The target was a YlxR domain-containing protein from Microbacteriaceae.

Target sequence: MVPVRTCVACRERAARTELLRVVVHEDRLVVDDRAVLPGRGAWVHPTVHCLDRAVTRGFLLRALRVSGKPDISPLENRLKKLMDN

Starting nanobody, numbered sequentially along the chain: EVQLVESGGGLVQPGRSLTLSCAASGFDVYISAMGWYRQAPGKQRELVAAIGLVIIEYADSVKGRFTISRDNAKNSIYLQMNSLRPEDTALYYCAREENDEDDEEITYWGQGTQVTVSS

Predicted complex (target, then binder):
Amino acid sequence: MVPVRTCVACRERAARTELLRVVVHEDRLVVDDRAVLPGRGAWVHPTVHCLDRAVTRGFLLRALRVSGKPDISPLENRLKKLMDN
Amino acid sequence: EVQLVESGGGLVQPGRSLTLSCAASGFDVYISAMGWYRQAPGKQRELVAAIGLVIIEYADSVKGRFTISRDNAKNSIYLQMNSLRPEDTALYYCAREENDEDDEEITYWGQGTQVTVSS
Repeated sequence: MVPVRTCVACRERAARTELLRVVVHEDRLVVDDRAVLPGRGAWVHPTVHCLDRAVTRGFLLRALRVSGKPDISPLENRLKKLMDN
Repeated sequence: EVQLVESGGGLVQPGRSLTLSCAASGFDVYISAMGWYRQAPGKQRELVAAIGLVIIEYADSVKGRFTISRDNAKNSIYLQMNSLRPEDTALYYCAREENDEDDEEITYWGQGTQVTVSS
């Protein structure tokens, strides 16, 4: 049975393999493609819409319980790649 | 403590340009869903332009004429309005949109700045 997770942006459930895991690692919002980094993770669809909403509507930082201003550059880079496709 | 202060409105002739500004405090504009709305007398408030992290959207009626932008250092957003028409006459509002922990939408509004396009 494939583990199921909930996308923090759209609240839809999906197989873990269909979602991106995002963590705070060294004060950065990174995409944990192999799901191996320690700590609290949030799951989000690999779409520009869900990722942008997850950041700008507060879903991502709230799910990760972040109270600072982490570097979002890694997430922005992933978003930029998605927009080019 | 969220505050949004619009400025830059005025009376202009058709075909001219205006730049609206919205200075924000109490939150970071950069990581927030922001937008410009407008309301003409007797009409409902309508979205003009929205800006997220990378997504930008415009109402069909302003595409190609209006440009939304953000200056993170000044914690501000702007609306460049070119080729203004009488139908653009309205009270323009800066807005921040977010969701609370119960997933309810919350919109924060500024007080508005008047744009009047007339001969």

All structures and effects described here were predicted by computer, and none was checked at the bench.

The first mutant carried E98G in CDR3, removing a glutamate that only grazed the target's R57. It was predicted to weaken binding. Glycine stayed just as peripheral, but the neighbouring E97 lost its salt bridge to R57 and N99 lost its hydrogen bonds there, although the binder's D103 gained a salt bridge to target R62. Glycine probably loosened the loop that positioned those neighbours.

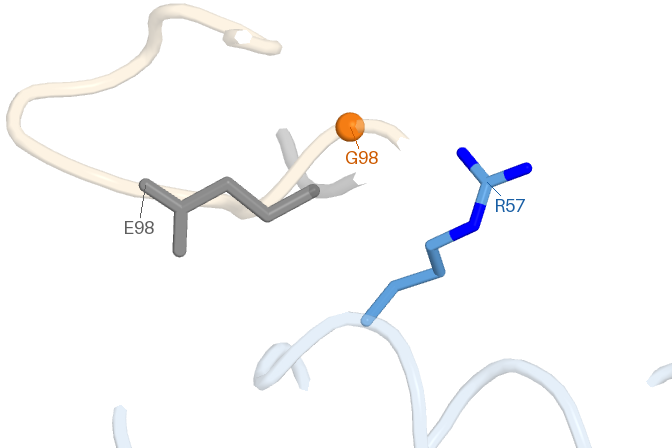
E98G beside target R57, with the old side chain in gray, the new residue in orange and the target in blue. Each close-up shows one of several predicted models, with close polar atoms joined by dashes; the text counts only contacts that most of the models share.

Next came D28W and Y30R in CDR1, with L53I in CDR2. D28 had formed a salt bridge with target K69, Y30 had touched target I72 and hydrogen-bonded to E76, and L53 had rested on target V55, I72, E76 and L79. The combination scored above the starting design and became the incumbent. W28 lay against K69, while R30 kept I72 and paired its charge with E76. I53 retained a backbone hydrogen bond to target D52 and shifted its packing to D52, V55, T56 and L79, as the binder's A33 lost its hold on T56. Isoleucine may have fitted this helical surface better, but no single mutation could take the credit.

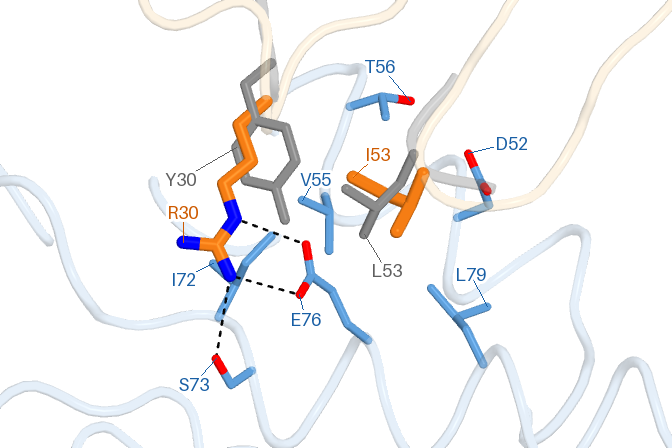
L53I and Y30R among target D52, V55, T56, I72, E76 and L79.

I55L altered a CDR2 residue that leaned on target V48 and D52 and hydrogen-bonded to the latter through its backbone. The swap was predicted to be tolerated, without displacing the incumbent. Leucine reproduced those contacts, and the binder's A33 regained its backbone bond to target T56. Either aliphatic shape seemed adequate.

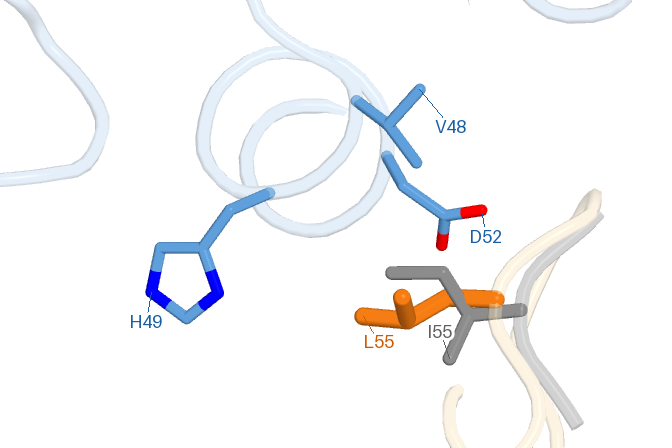
I55L next to target V48, H49 and D52.

A33L, V54L and D103Y changed a residue in each CDR. In the incumbent, A33 skimmed target T56 and R57, V54 sat against target L79 and M83, and D103 lay loosely by target R11 and F59. Together they were predicted to diminish binding. All three larger residues made additional contacts: L33 engaged T56 and R57, L54 also reached target K80, and Y103 settled onto R11 and F59. The binder's E97 lost its salt bridge to R57, but the contacts pointed to no clear culprit.

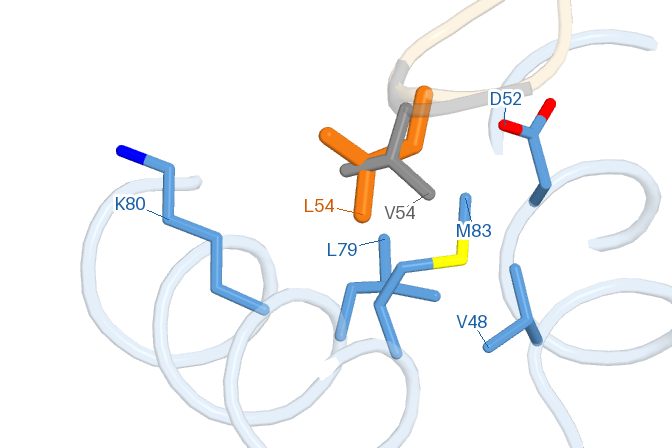
V54L with target V48, D52, L79, K80 and M83.

G52A added a methyl group to a CDR2 glycine that hardly met target D52 and T56. This mutant scored level with the incumbent and was not kept. Alanine touched T56, suggesting room for a small side chain but little reward for it.

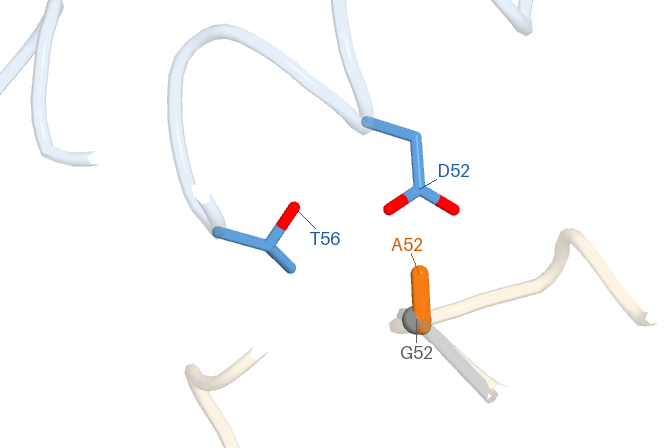
G52A near target D52 and T56.

The same glycine changed in the triple mutant I31H, G52R and N99W. I31 in CDR1 had contacted target V55 and I72. N99 in CDR3 had hydrogen-bonded to target R57 through both backbone and side chain, rested on F59 and made a backbone hydrogen bond to R62. The set was predicted to be severely damaging. H31 kept only I72, the new arginine pressed on target T56, and W99 lay on T56 and R57 without asparagine's bonds to R57. The binder's W28 also left target K69, and D103 replaced E97 as R57's salt-bridge partner. Lost hydrogen bonding at binder position 99 or crowding at 52 could have been responsible.

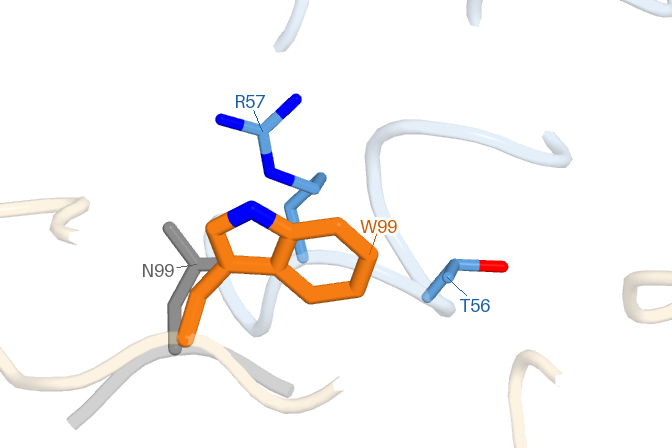
N99W by target T56 and R57, with the old binder superimposed on the new pose.

D100Y put an aromatic ring on a CDR3 position that had only brushed target R62. It scored below the incumbent. Y100 packed against target R57 and F59 and made backbone hydrogen bonds with R57 and R62, but the binder's N99 lost its bonds to R57, and I31 came off target V55. The tyrosine appeared to compete for a site that N99 served better.

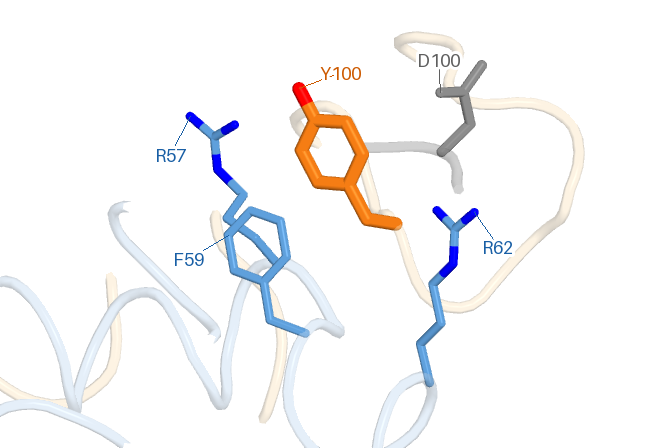
D100Y alongside target R57, F59 and R62.

With E97T, the CDR3 glutamate that formed a salt bridge to target R57 became a short, neutral residue. The mutation was predicted to boost binding and was carried forward. Threonine nestled against R57, and the binder's A33 recovered both its packing and its backbone bond with target T56. An exposed salt bridge often yields little once the cost of shedding water is paid, and a compact side chain may have let the loops seat more closely.

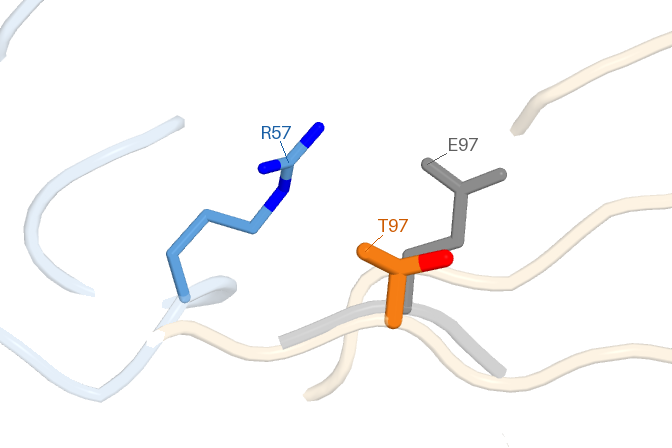
E97T facing target R57.

A33Q then lengthened that CDR1 alanine, now bonded to and resting on target T56. The predicted effect was neutral, so alanine stayed. Glutamine made only glancing contact with target T56 and R57, which suggested that the restored A33 contacts had not been the main benefit of E97T.

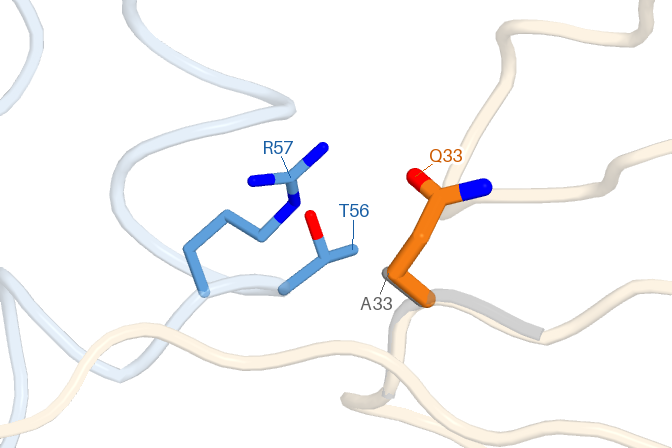
A33Q beside target T56 and R57.

Another mutant combined W28D, A33S and D103G. W28 had lain on target K69, A33 on T56, and D103 at the fringe of R11 and F59. These mutations were predicted to be tolerated together, and the incumbent stood. D28 found no stable partner and G103 scarcely reached R11, whereas S33 kept alanine's contacts and added a hydrogen bond to target R57. Either gains and losses cancelled, or these side chains mattered little.

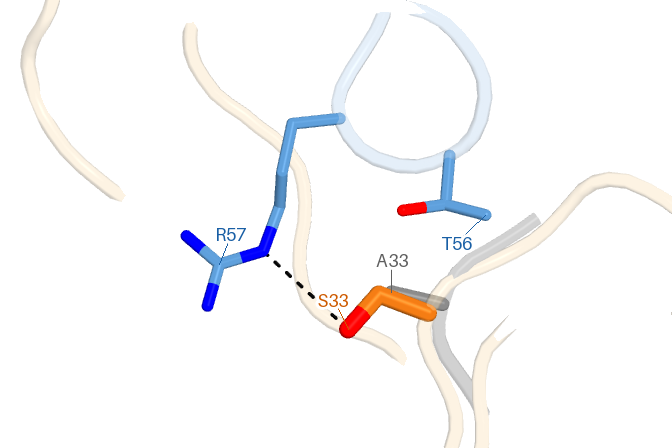
A33S with target T56 and R57.

N99E placed a negative charge on the CDR3 residue that engaged target R57, F59 and R62. It was predicted to destabilize the complex greatly. Yet glutamate kept the backbone bonds and the F59 contact, and traded the side-chain hydrogen bond for salt bridges with target R53 and R57, so the contacts alone did not explain the drop. Perhaps partly burying another carboxylate in an already acidic loop cost more than the arginines repaid.

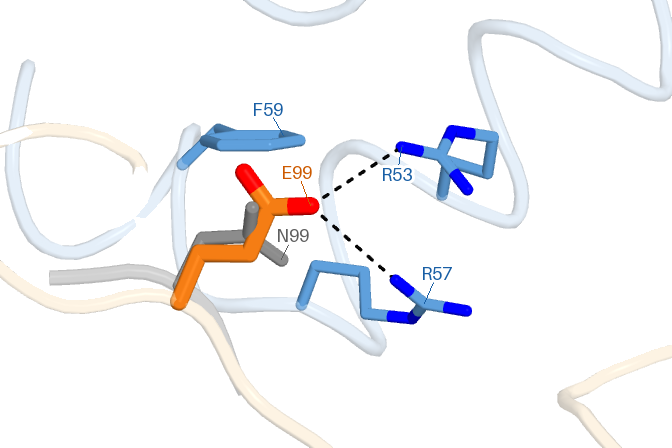
N99E among target R53, R57 and F59.

G52Y and I53M in CDR2 arrived with D103Q in CDR3. G52 and D103 had been marginal to the interface, while I53 had fitted against target D52, V55, T56 and L79. This mutant scored far below the incumbent. It could not be placed reliably on the target, so its contacts could not be read. A tyrosine might have overfilled the space at binder position 52, though its effect was not isolated.

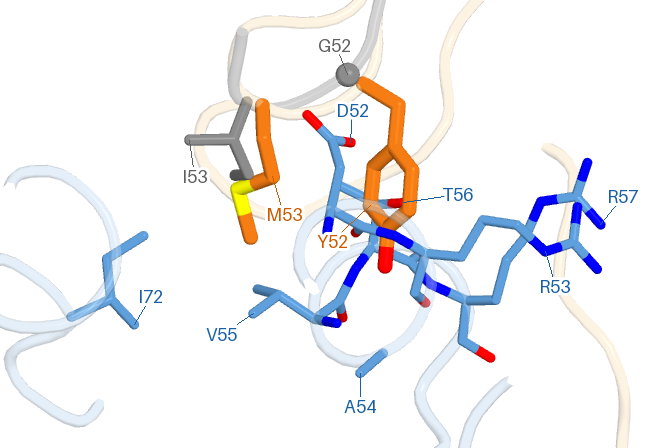
I53M and G52Y overlaid on the earlier design's pose, with target residues D52 to R57 and I72.

In CDR1, S32K replaced a serine that made only slight contact with target T56. Lysine was predicted to be damaging. It touched T56 just as lightly and no other contact changed, leaving the cause unclear. A positive charge may have been unwelcome near this arginine-rich surface.

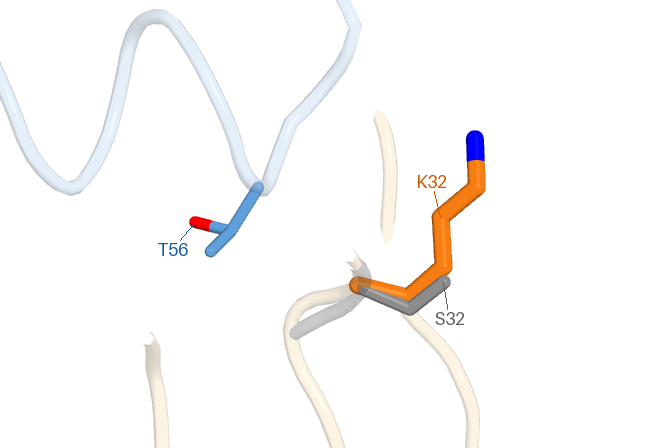
S32K near target T56.

R30Y restored the original CDR1 tyrosine in place of an arginine that touched target I72 and formed a salt bridge with E76. The reversion was predicted to strengthen binding, and it became the incumbent. Y30 now lay across target K69 and I72 and hydrogen-bonded to the backbone of P70, while the binder's I53 extended its packing to I72 and E76. The ring probably suited this target loop better, which hinted that the earlier triple mutant had advanced despite Y30R.

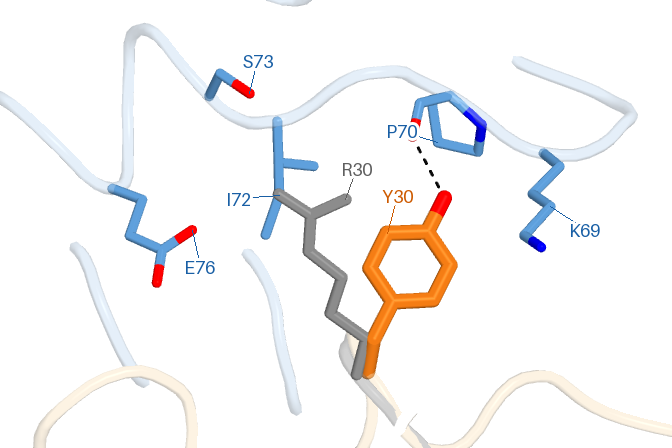
R30Y with target K69, P70, I72, S73 and E76.

T97I removed the hydroxyl and added bulk to the CDR3 threonine lying against target R57. Predicted binding was essentially unchanged, and threonine was retained. Isoleucine made the same contact, so a neutral, branched side chain seemed to count for more than the hydroxyl.

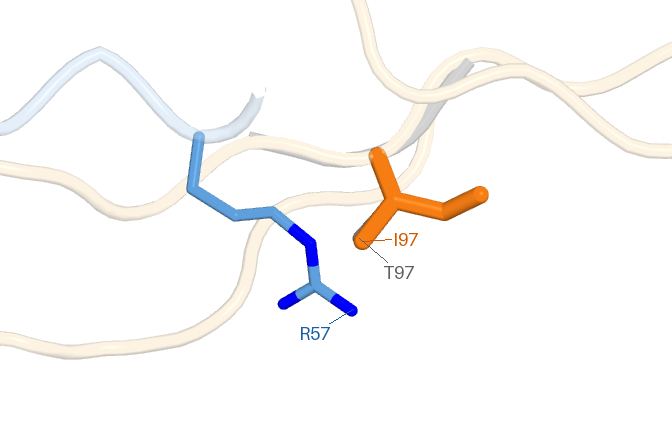
T97I beside target R57.

W28D, V54L and N99D were then introduced together. W28 had contacted target K69, V54 had covered target L79 and M83, and N99 had held target R57, F59 and R62. The trio was predicted to diminish binding sharply. D28 formed a salt bridge with K69, L54 added target K80, and D99 formed a salt bridge with R57, but the binder's Y30 lost its grip on K69 and P70. By analogy with N99E, the acid at position 99 was the likeliest cause, although the other mutations could have contributed.

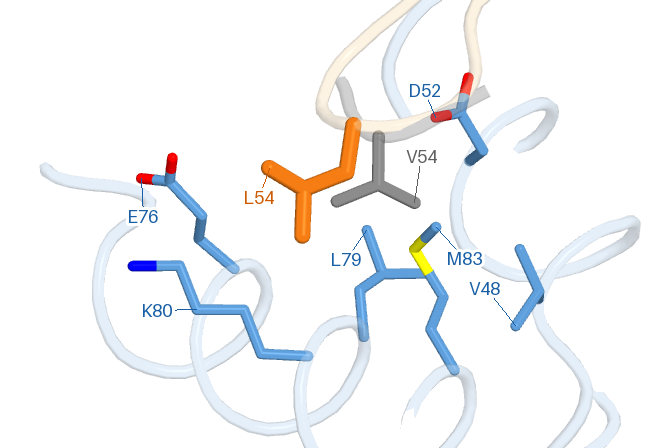
V54L among target V48, D52, E76, L79, K80 and M83.

W28Y exchanged the CDR1 tryptophan on target K69 for a smaller aromatic residue. It scored about the same as the incumbent and was not adopted. Tyrosine kept K69 and also reached target G68, so either ring apparently offered the lysine an adequate surface.

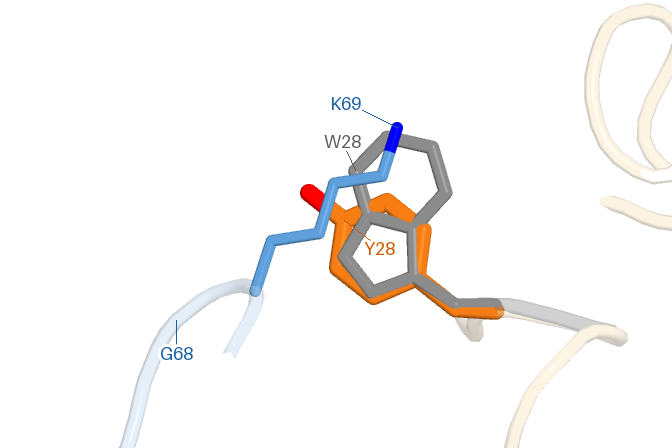
W28Y next to target G68 and K69.

The best design overall was the incumbent left by R30Y. It differed from the start by D28W, L53I and E97T, scored far above it, and had a confidently modelled interface.

Final sequence: EVQLVESGGGLVQPGRSLTLSCAASGFWVYISAMGWYRQAPGKQRELVAAIGIVIIEYADSVKGRFTISRDNAKNSIYLQMNSLRPEDTALYYCARTENDEDDEEITYWGQGTQVTVSS

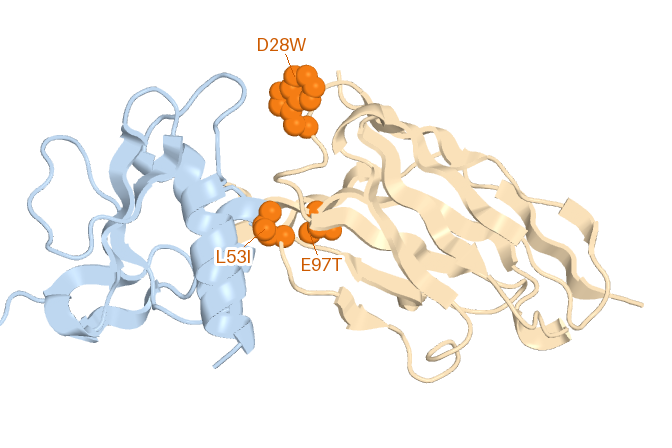
The whole final complex, with the target in pale blue, the binder in pale orange and the side chains that differ from the start as orange spheres.

The predictions favored a binder that met the target's helices with aliphatic CDR2 residues. I53, V54 and I55 covered a surface including target V48, V55, L79 and M83, while their backbones hydrogen-bonded to target D52. In CDR1, tyrosine was preferred to arginine at position 30, against the target loop from K69 to I72, with I31 packing nearby. Position 28 accepted either tryptophan or tyrosine, and position 33 tolerated polar replacements. In CDR3, the models favored a neutral, branched residue at 97 against target R57, and asparagine at 99 to engage target R57, F59 and R62. The binder's E105 supplied a salt bridge to R57 in the final complex.

The clearest thing to avoid was an acid at binder position 99. Glycine at 98, tyrosine at 100 and lysine at 32 were also disfavored, and bulky residues at 52 were suspect, though seen only in combinations. Charged as this target was, pairing its charges was a poor guide to predicted binding: at binder positions 30, 97 and 99, a neutral side chain scored above one that made a salt bridge.